Client: The target is Cupin domain protein, from Mycobacteriales. Target sequence: MPNRVIHARLDTLPTESLAGGALVRTAVRGDQSLITINWFHPGHSVQTPPPHSHPFDQVSFVFSGKIGFDVDGEVYEVAAGEVLHIPADAPHTAWLIGDEVALNVDVYAPVRDDYRHLVAHQADAFND
Starting binder, a 64-residue minibinder: MSKRKGLSPEEQKEYDKEQRDFLVEVLKEKGIKLDVPDDMTYEEADKLAKEKLKKLGKPHPHFT

Here is the predicted structure of the unmutated complex.
């Protein structure tokens, strides 16, 4: 098997930016999973993002800062060291709480098709 | 329509408008214009956005 291993600092991976830089993210994937790494930045005049749903669940970790999640109309404030499981088909959205950069990691399985562009840096490692 | 618990009817209307306006702005950031009349709800705007993104083969730009 040619070079399928990735070892990198998260801050060197290619990123995309949304809402003027309020969200900056990258991703890594495995054969059966995709993991996004999301930095929520303060200092933006941020409207509440619209909720989204999908037919698979997700597990959302927060490793620094604090992030508000709205899941099916109920708000969960998720701080560093905490985790939230969001069931399949539950409408959900997220926003930064406070004035510090927050680090959120979301786990999806199987590989999320609408995020394949985020893992283009790994394209040579996979045949799908 | 997306509803947040604990909001008054007026607050729910403002929340709907904020979601609609966020969608329009994020798509514009990606070079995608969505024509949204003043009386269009978020639900209606999101349906149009999904149709347009599907035709363009582009992912929906959401935080989650």
């Amino acid at each position: 098997m040619p070079n399928r291993v990735i070892h990198a600092r998260l801050d060197t991976l290619p990123t995309e930016s949304l809402a003027g830089g309020a969200l900056v993210r990258t991703a890594v994937r495995g054969d059966q999973s995709l993991i996004t790494i999301n930095w929520f930045h303060p200092g933006h005049s941020v409207q509440t993002p619209p909720p989204h749903s999908h037919p698979f669940d997700q597990v959302s970790f927060v490793f620094s800062g604090k992030i508000g999640f709205d899941v099916d109309g109920e708000v969960y404030e998720v701080a560093a060291g905490e985790v939230l499981h969001i069931p399949a088909d539950a409408p959900h959205t997220a926003w930064l709480i406070g004035d510090e950069v927050a680090l959120n990691v979301d786990v999806y399985a199987p590989v999320r098709d609408d995020y394949r562009h985020l893992v283009a840096h790994q394209a040579d490692a996979f045949n799908d | 329509m997306s509803k947040r618990k604990g909001l008054s009817p007026e607050e729910q209307k403002e929340y709907d408008k904020e979601q609609r306006d966020f969608l329009v702005e994020v798509l514009k950031e990606k070079g995608i214009k969505l024509d949204v009349p003043d009386d269009m709800t978020y639900e209606e705007a999101d349906k149009l956005a999904k149709e347009k993104l599907k035709k363009l083969g582009k992912p929906h730009p959401h935080f989650t």
Structures and effects on binding alike are computed estimates, and none has been tested in the laboratory. Trial 1 makes two swaps in the starting design: E to Y at position 29, in helix 1, and F to A at position 63, in the loop at the C-terminal end. What do they do?

Consultant: Together they are predicted to be damaging, so the starting design remains the best design so far. The first swap trades a negative charge for a bulky aromatic, and the second strips a large ring down to a methyl group. The model finds no trustworthy placement on the target before or after, so no contacts explain the result.

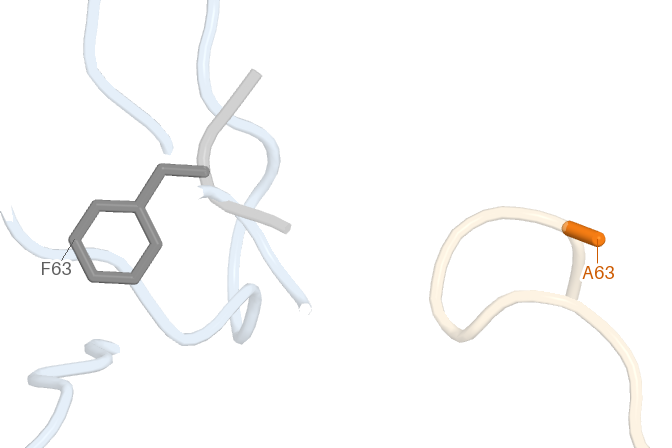
Close-up of F to A at position 63, with the old side chain gray and the new one orange, the old binder laid onto the new pose; target residues would be blue, but none is close enough to be drawn. The close-ups each come from a single predicted structure, whose polar contacts are dashed; only those that persist from model to model count as bonds in the text.

Client: Trial 2 goes back to the starting design with K to R at position 5, in the N-terminal loop, plus E to R at 18 and F to V at 22, both in helix 1. How does it fare?

Consultant: The trio is computed to be unfavorable, and none of it is kept. K to R preserves a positive charge, E to R reverses a negative one, and F to V replaces an aromatic ring with a smaller greasy side chain. Neither version has a reliable placement, so the loss can't be assigned to any one swap.

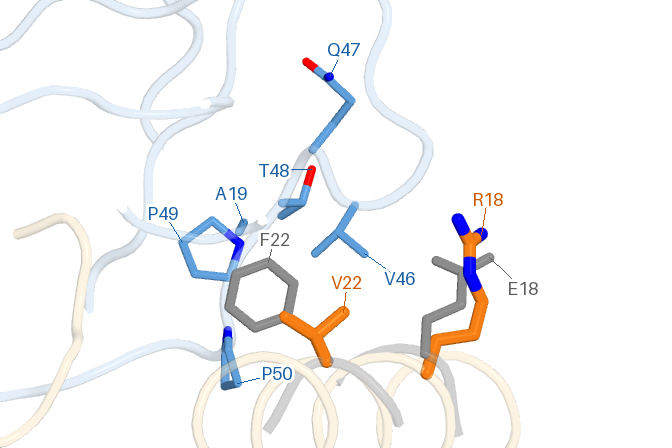
Close-up of F to V at position 22 and E to R at position 18, with target residues A19, V46, Q47, T48, P49 and P50.

Client: Trial 3 pairs F to S at position 22 with F to Y at position 63. One ring goes and the other gains a hydroxyl. What is the outcome?

Consultant: This pair, too, is predicted to be damaging, and the starting design stands. Serine is small and polar where phenylalanine is large and greasy, while tyrosine keeps the aromatic ring. With no dependable contacts for either version, the model doesn't show which change matters.

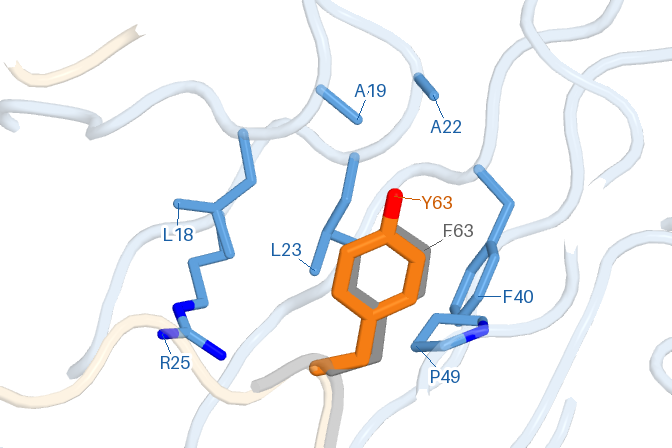
Close-up of F to Y at position 63, with target residues L18, A19, A22, L23, R25, F40 and P49.

Client: Trial 4 tries F to M at position 22 and E to K at position 29, both in helix 1. Does a long, flexible greasy side chain serve at 22?

Consultant: In this company, it is computed to be unfavorable, and neither swap is carried forward. Methionine keeps the greasy character but loses the ring; lysine reverses the charge at 29. The binder's position on the target is still unresolved, which leaves the cause open.

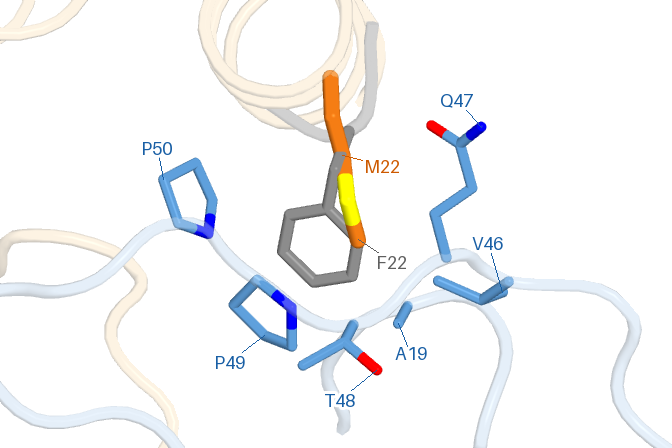
Close-up of F to M at position 22, with target residues A19, V46, Q47, T48, P49 and P50.

Client: Trial 5 brings back E to Y at position 29, this time with Y to F at position 42, in helix 2. What happens?

Consultant: The combination is predicted to be damaging, so the starting design is still the best design so far. Y to F removes only a hydroxyl, whereas E to Y changes both charge and size. That makes position 29 the more drastic change, but no settled contacts show that it is to blame.

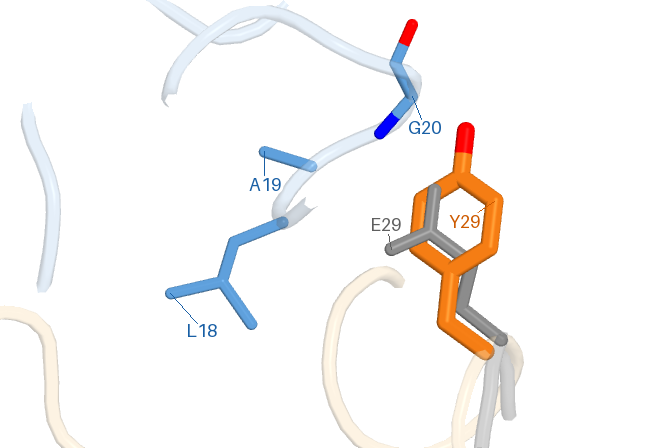
Close-up of E to Y at position 29, with target residues L18, A19 and G20.

Client: Trial 6 uses F to I at position 22 and E to D at position 29. The acid is kept but shortened. Is that gentler pair any different?

Consultant: It is computed to be unfavorable as well, and both swaps are dropped. Aspartate holds the negative charge on a shorter side chain, and isoleucine is greasy but not aromatic. Again there is no reliable placement from which to read a reason.

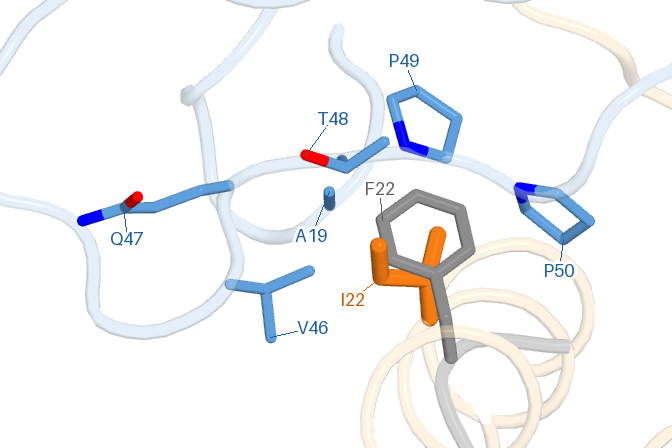
Close-up of F to I at position 22, with target residues A19, V46, Q47, T48, P49 and P50.

Client: Trial 7 replaces two rings with greasy, non-aromatic side chains: F to L at position 22 and F to M at position 63. The result?

Consultant: Predicted to be damaging, with nothing carried forward. V, S, M, I and L have now all appeared at position 22 in losing combinations. That would fit a need for the aromatic ring there, but each came with another swap, and no contacts are available to check the idea.

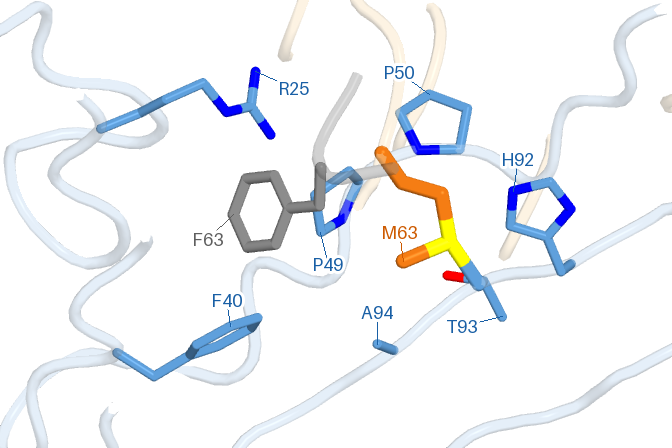
Close-up of F to M at position 63, with target residues R25, F40, P49, P50, H92, T93 and A94.

Client: Trial 8 has K to Y at position 5, in the N-terminal loop, and Y to W at position 42, in helix 2. How does the pair compare with the best design so far?

Consultant: It is predicted to be tolerated, with about the same result, so the starting design is retained. Position 5 gives up a positive charge for an aromatic ring, while position 42 exchanges one aromatic for a larger one. No trusted contacts show whether both are harmless or one offsets the other.

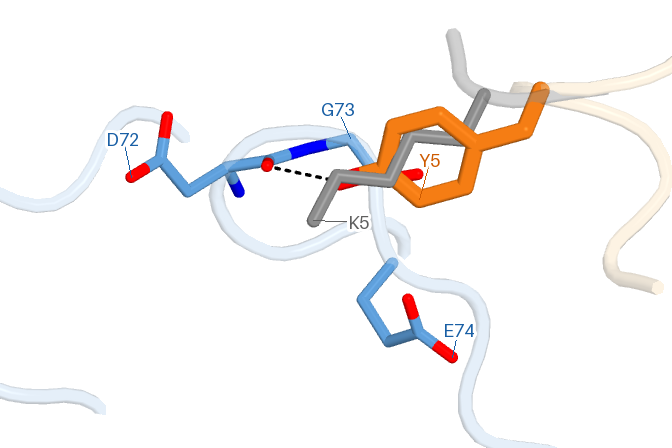
Close-up of K to Y at position 5, with target residues D72, G73 and E74.

Client: Trial 9 combines R to H at position 4, in the N-terminal loop, with E to D at 18 and F to L at 22 in helix 1. What does the model say?

Consultant: The set is computed to be unfavorable, and the starting design holds. R to H weakens a positive charge, E to D only shortens an acid, and F to L removes a ring. The contacts are undefined on both sides, so the three effects can't be separated.

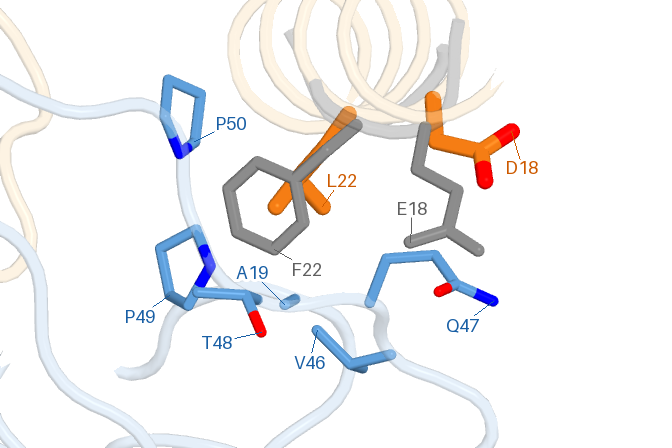
Close-up of F to L at position 22 and E to D at position 18, with target residues A19, V46, Q47, T48, P49 and P50.

Client: Trial 10 swaps K to Y at position 3, in the N-terminal loop, and Q to L at position 19, in helix 1. Does a greasy side chain at 19 pay off?

Consultant: Not in this pairing, which is predicted to be damaging; neither swap is kept. Leucine replaces a polar side chain with a greasy one, but position 3 loses a positive charge at the same time. Without a dependable placement, the reason stays unknown.

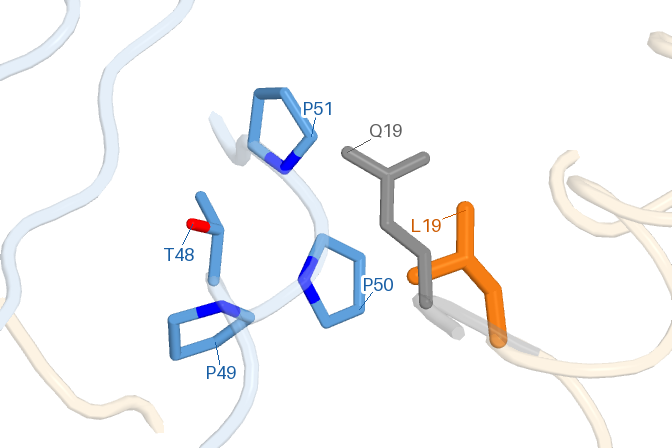
Close-up of Q to L at position 19, with target residues T48, P49, P50 and P51.

Client: Trial 11 changes two neighbors in helix 1 of the starting design: E to N at position 18 and Q to I at position 19. What follows?

Consultant: The pair is computed to be strongly favorable, and both swaps carry forward in a new best design. The model now gives a defined interface. N18's side chain hydrogen-bonds to the backbone of target residues S45, Q47 and T48, while I19 rests against T48, P49, P50 and P51. A greasy side chain plausibly suits that proline-rich stretch, though the two swaps can't be credited separately.

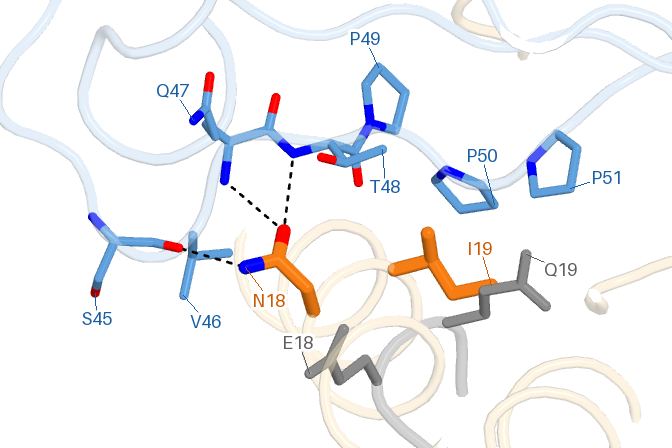
Close-up of Q to I at position 19 and E to N at position 18, with target residues S45, V46, Q47, T48, P49, P50 and P51.

Client: Trial 12 starts from that new best and puts asparagine at two aromatic positions in helix 1: Y to N at 15 and F to N at 22. What is lost or gained?

Consultant: The double swap is predicted to be severely damaging, so the trial 11 design stays. Beforehand, Y15 makes only slight contact with the target's T48, P51 and T93, but F22 packs against A19, L23, Q47, T48, P49 and P50. Afterwards the defined placement is gone. Losing a large greasy ring at 22 is a likely contributor, though the pair isn't separated.

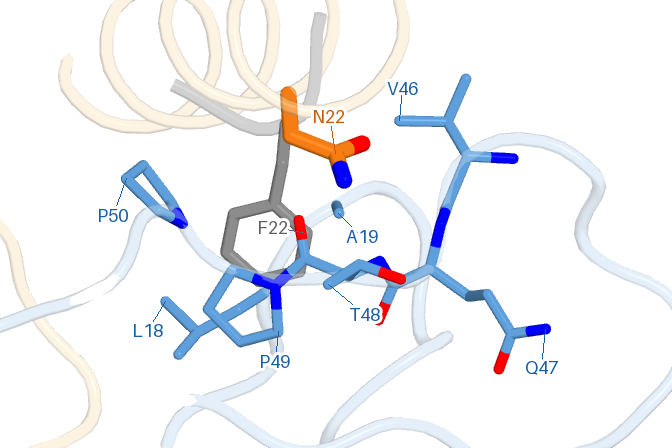
Close-up of F to N at position 22, the variant laid onto the earlier design's pose, with target residues L18, A19, V46, Q47, T48, P49 and P50.

Client: Trial 13 has L to P at position 23, in helix 1, and Y to N at position 42, in helix 2. Both old side chains are near the target's P50. Is the change acceptable?

Consultant: It is computed to be highly unfavorable, and both swaps are rejected. L23 only grazes P50, whereas Y42 packs against it; neither contact survives in a reliable placement. Proline tends to disrupt helices, which may explain much of the loss, but swapping Y42 could also contribute.

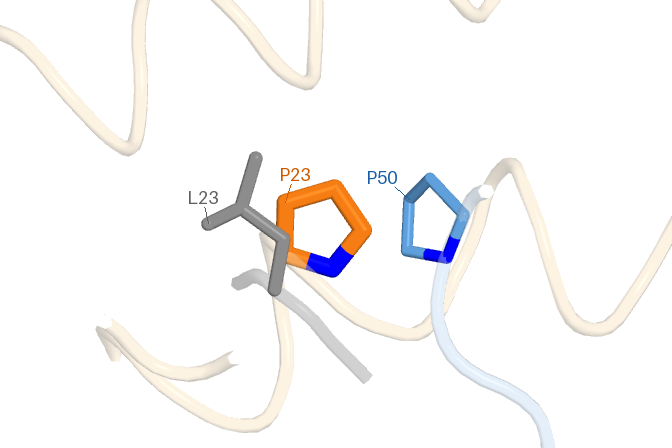
Close-up of L to P at position 23, with target residue P50.

Client: Trial 14 moves to the C-terminal loop, with H to Y at position 60 and T to F at position 64, the last residue. How do these do?

Consultant: They are predicted to be advantageous, a plain gain, and both join the best design so far. Y60 adds only a light touch on P50. T64 packs on P49 and T93 and hydrogen-bonds to H92; F64 gives up the H92 bonds but packs against F40, P49, F69, T93 and A94. Its backbone keeps a hydrogen bond to Y115 and loses one to R112. A greasy aromatic plausibly suits this partly aromatic surface better. Elsewhere, Y15 gains a hydrogen bond to D70, while I19 loses its contact with P49.

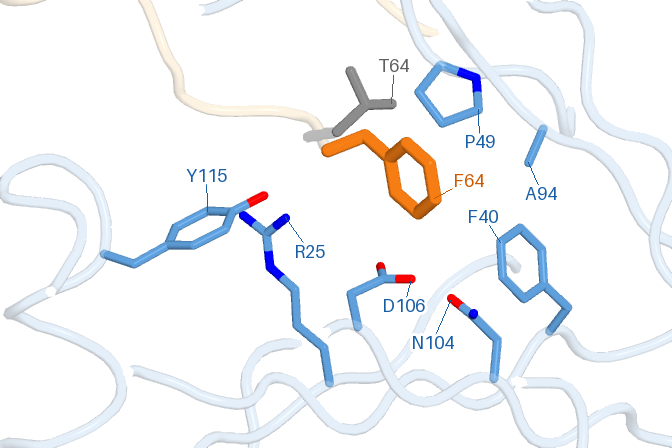
Close-up of T to F at position 64, with target residues R25, F40, P49, A94, N104, D106 and Y115.

Client: Trial 15 applies three swaps to that design: N to M at position 18 and E to K at 25, both in helix 1, and H to D at 62, in the C-terminal loop. What is the verdict?

Consultant: The trio is computed to be unfavorable, and the trial 14 design remains. M18 still packs on T48 but loses N18's hydrogen bonds to S45, Q47 and T48, a probable cost of giving up a polar side chain. K25 keeps touching A19 and reaches V46, but loses E25's bond to the backbone of G20. D62 gains a salt bridge with the target's R25, yet sits near the like-charged E16 and D114.

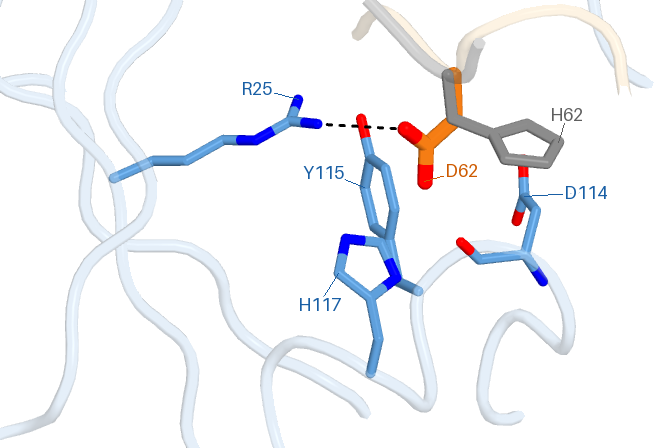
Close-up of H to D at position 62, with target residues R25, D114, Y115 and H117.

Client: Trial 16 returns to the trial 14 design with S to K at position 2, in the N-terminal loop, E to I at 25, in helix 1, and E to D at 43, in helix 2. What changes?

Consultant: The set is predicted to be advantageous, again by a plain margin, and all three swaps are kept. S2 had a hydrogen bond to D72; K2 forms a salt bridge with it, a sensible match of opposite charges. I25 packs on A19 and V46, at the cost of E25's bond to G20. Position 43 has no steady target contact before or after, so nothing visible links it to the gain.

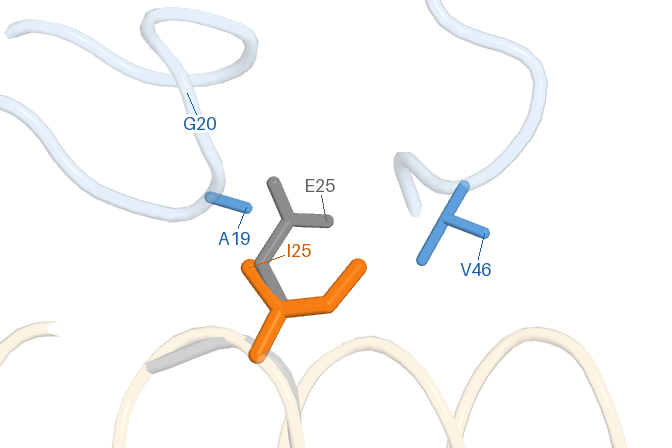
Close-up of E to I at position 25, with target residues A19, G20 and V46.

Client: Trial 17 builds on that with three helix 1 swaps: N to R at position 18, I to V at 25 and V to N at 26. Can the helix absorb them?

Consultant: They are computed to be highly unfavorable as a group, and the trial 16 design stays. R18 only brushes S45, V46 and T48, without N18's hydrogen bonds; that loss is the clearest candidate cause. V25 still packs on A19 and V46, and N26 keeps V26's contacts with L18 and A19 while adding a bond to A19's backbone. Farther off, K30 loses its salt bridge with E16.

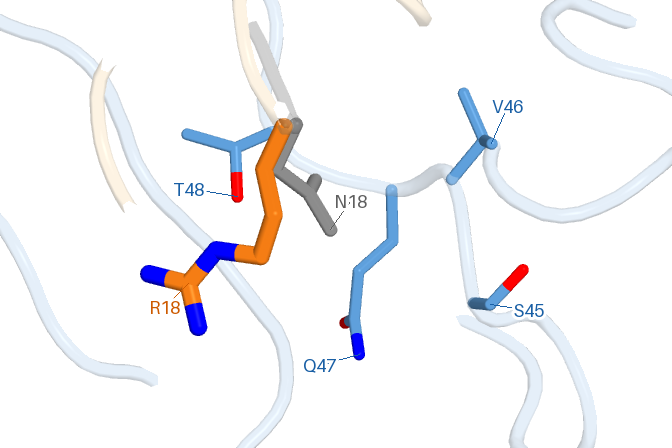
Close-up of N to R at position 18, with target residues S45, V46, Q47 and T48.

Client: Trial 18 tests Y to N at position 15, in helix 1, and F to A at position 63, in the C-terminal loop, on the trial 16 design. What does the model predict?

Consultant: The pair is predicted to be severely damaging, and neither swap is adopted. Y15 hydrogen-bonds to D70 and packs on D70 and W95; N15 has no steady contact. A63 keeps the backbone bond to R25, adds one to Y115, and touches P49 instead of P50. Losing two aromatic rings is a reasonable explanation, but their shares are unknown.

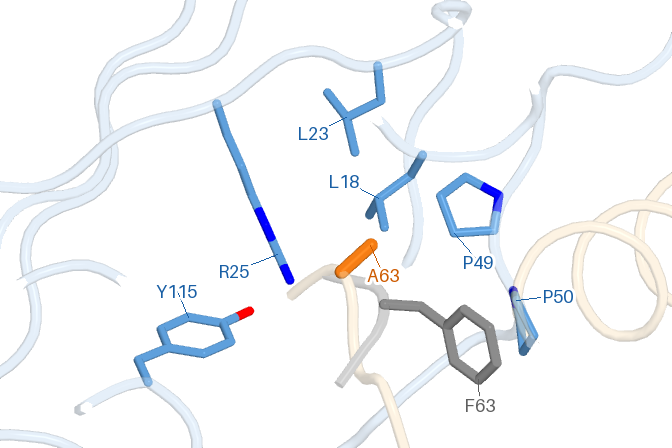
Close-up of F to A at position 63, with target residues L18, L23, R25, P49, P50 and Y115.

Client: Which design finishes as the best overall?

Consultant: The trial 16 design, predicted to bind far better than the starting one. It carries S2K, E18N, Q19I, E25I, E43D, H60Y and T64F.
Final sequence: MKKRKGLSPEEQKEYDKNIRDFLVIVLKEKGIKLDVPDDMTYDEADKLAKEKLKKLGKPYPHFF

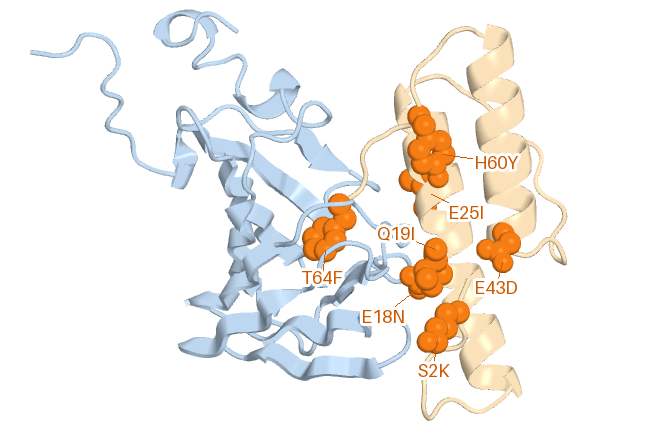
The whole final complex, with the target pale blue, the binder pale orange, and the side chains that differ from the start as orange spheres.

Client: What, then, does this target want from a binder?

Consultant: The predictions favor greasy and aromatic side chains around the target's proline-rich loop, P49 to P51, and its neighbors. F22 is the broadest contact: V, S, M, I, L and N there all appear in losing combinations, though never alone. I19 suits the prolines in the final design, but leucine lost alongside another swap, so its exact shape requirement is open. F64 fits the surface around F40, F69 and A94. Y15 and F63 also look worth keeping as aromatics, with the caution that their replacements were always paired.

Polar and charged groups matter at particular spots. N18 hydrogen-bonds to the backbone of S45, Q47 and T48; R, D and M there all sit in losing sets. E29 bonds to the backbone of A19 and G20, and Y, K and D fare no better, again in company. Near D72 and E74, positive side chains such as K2 and K5 make sense, although K5 to Y was tolerated within a pair.

What to avoid, on these predictions, is asparagine in place of the aromatics at 15 and 22, proline inside helix 1, and an added acid at 62 near E16 and D114. Those cautions come from combined swaps, so single changes would be the way to test each one.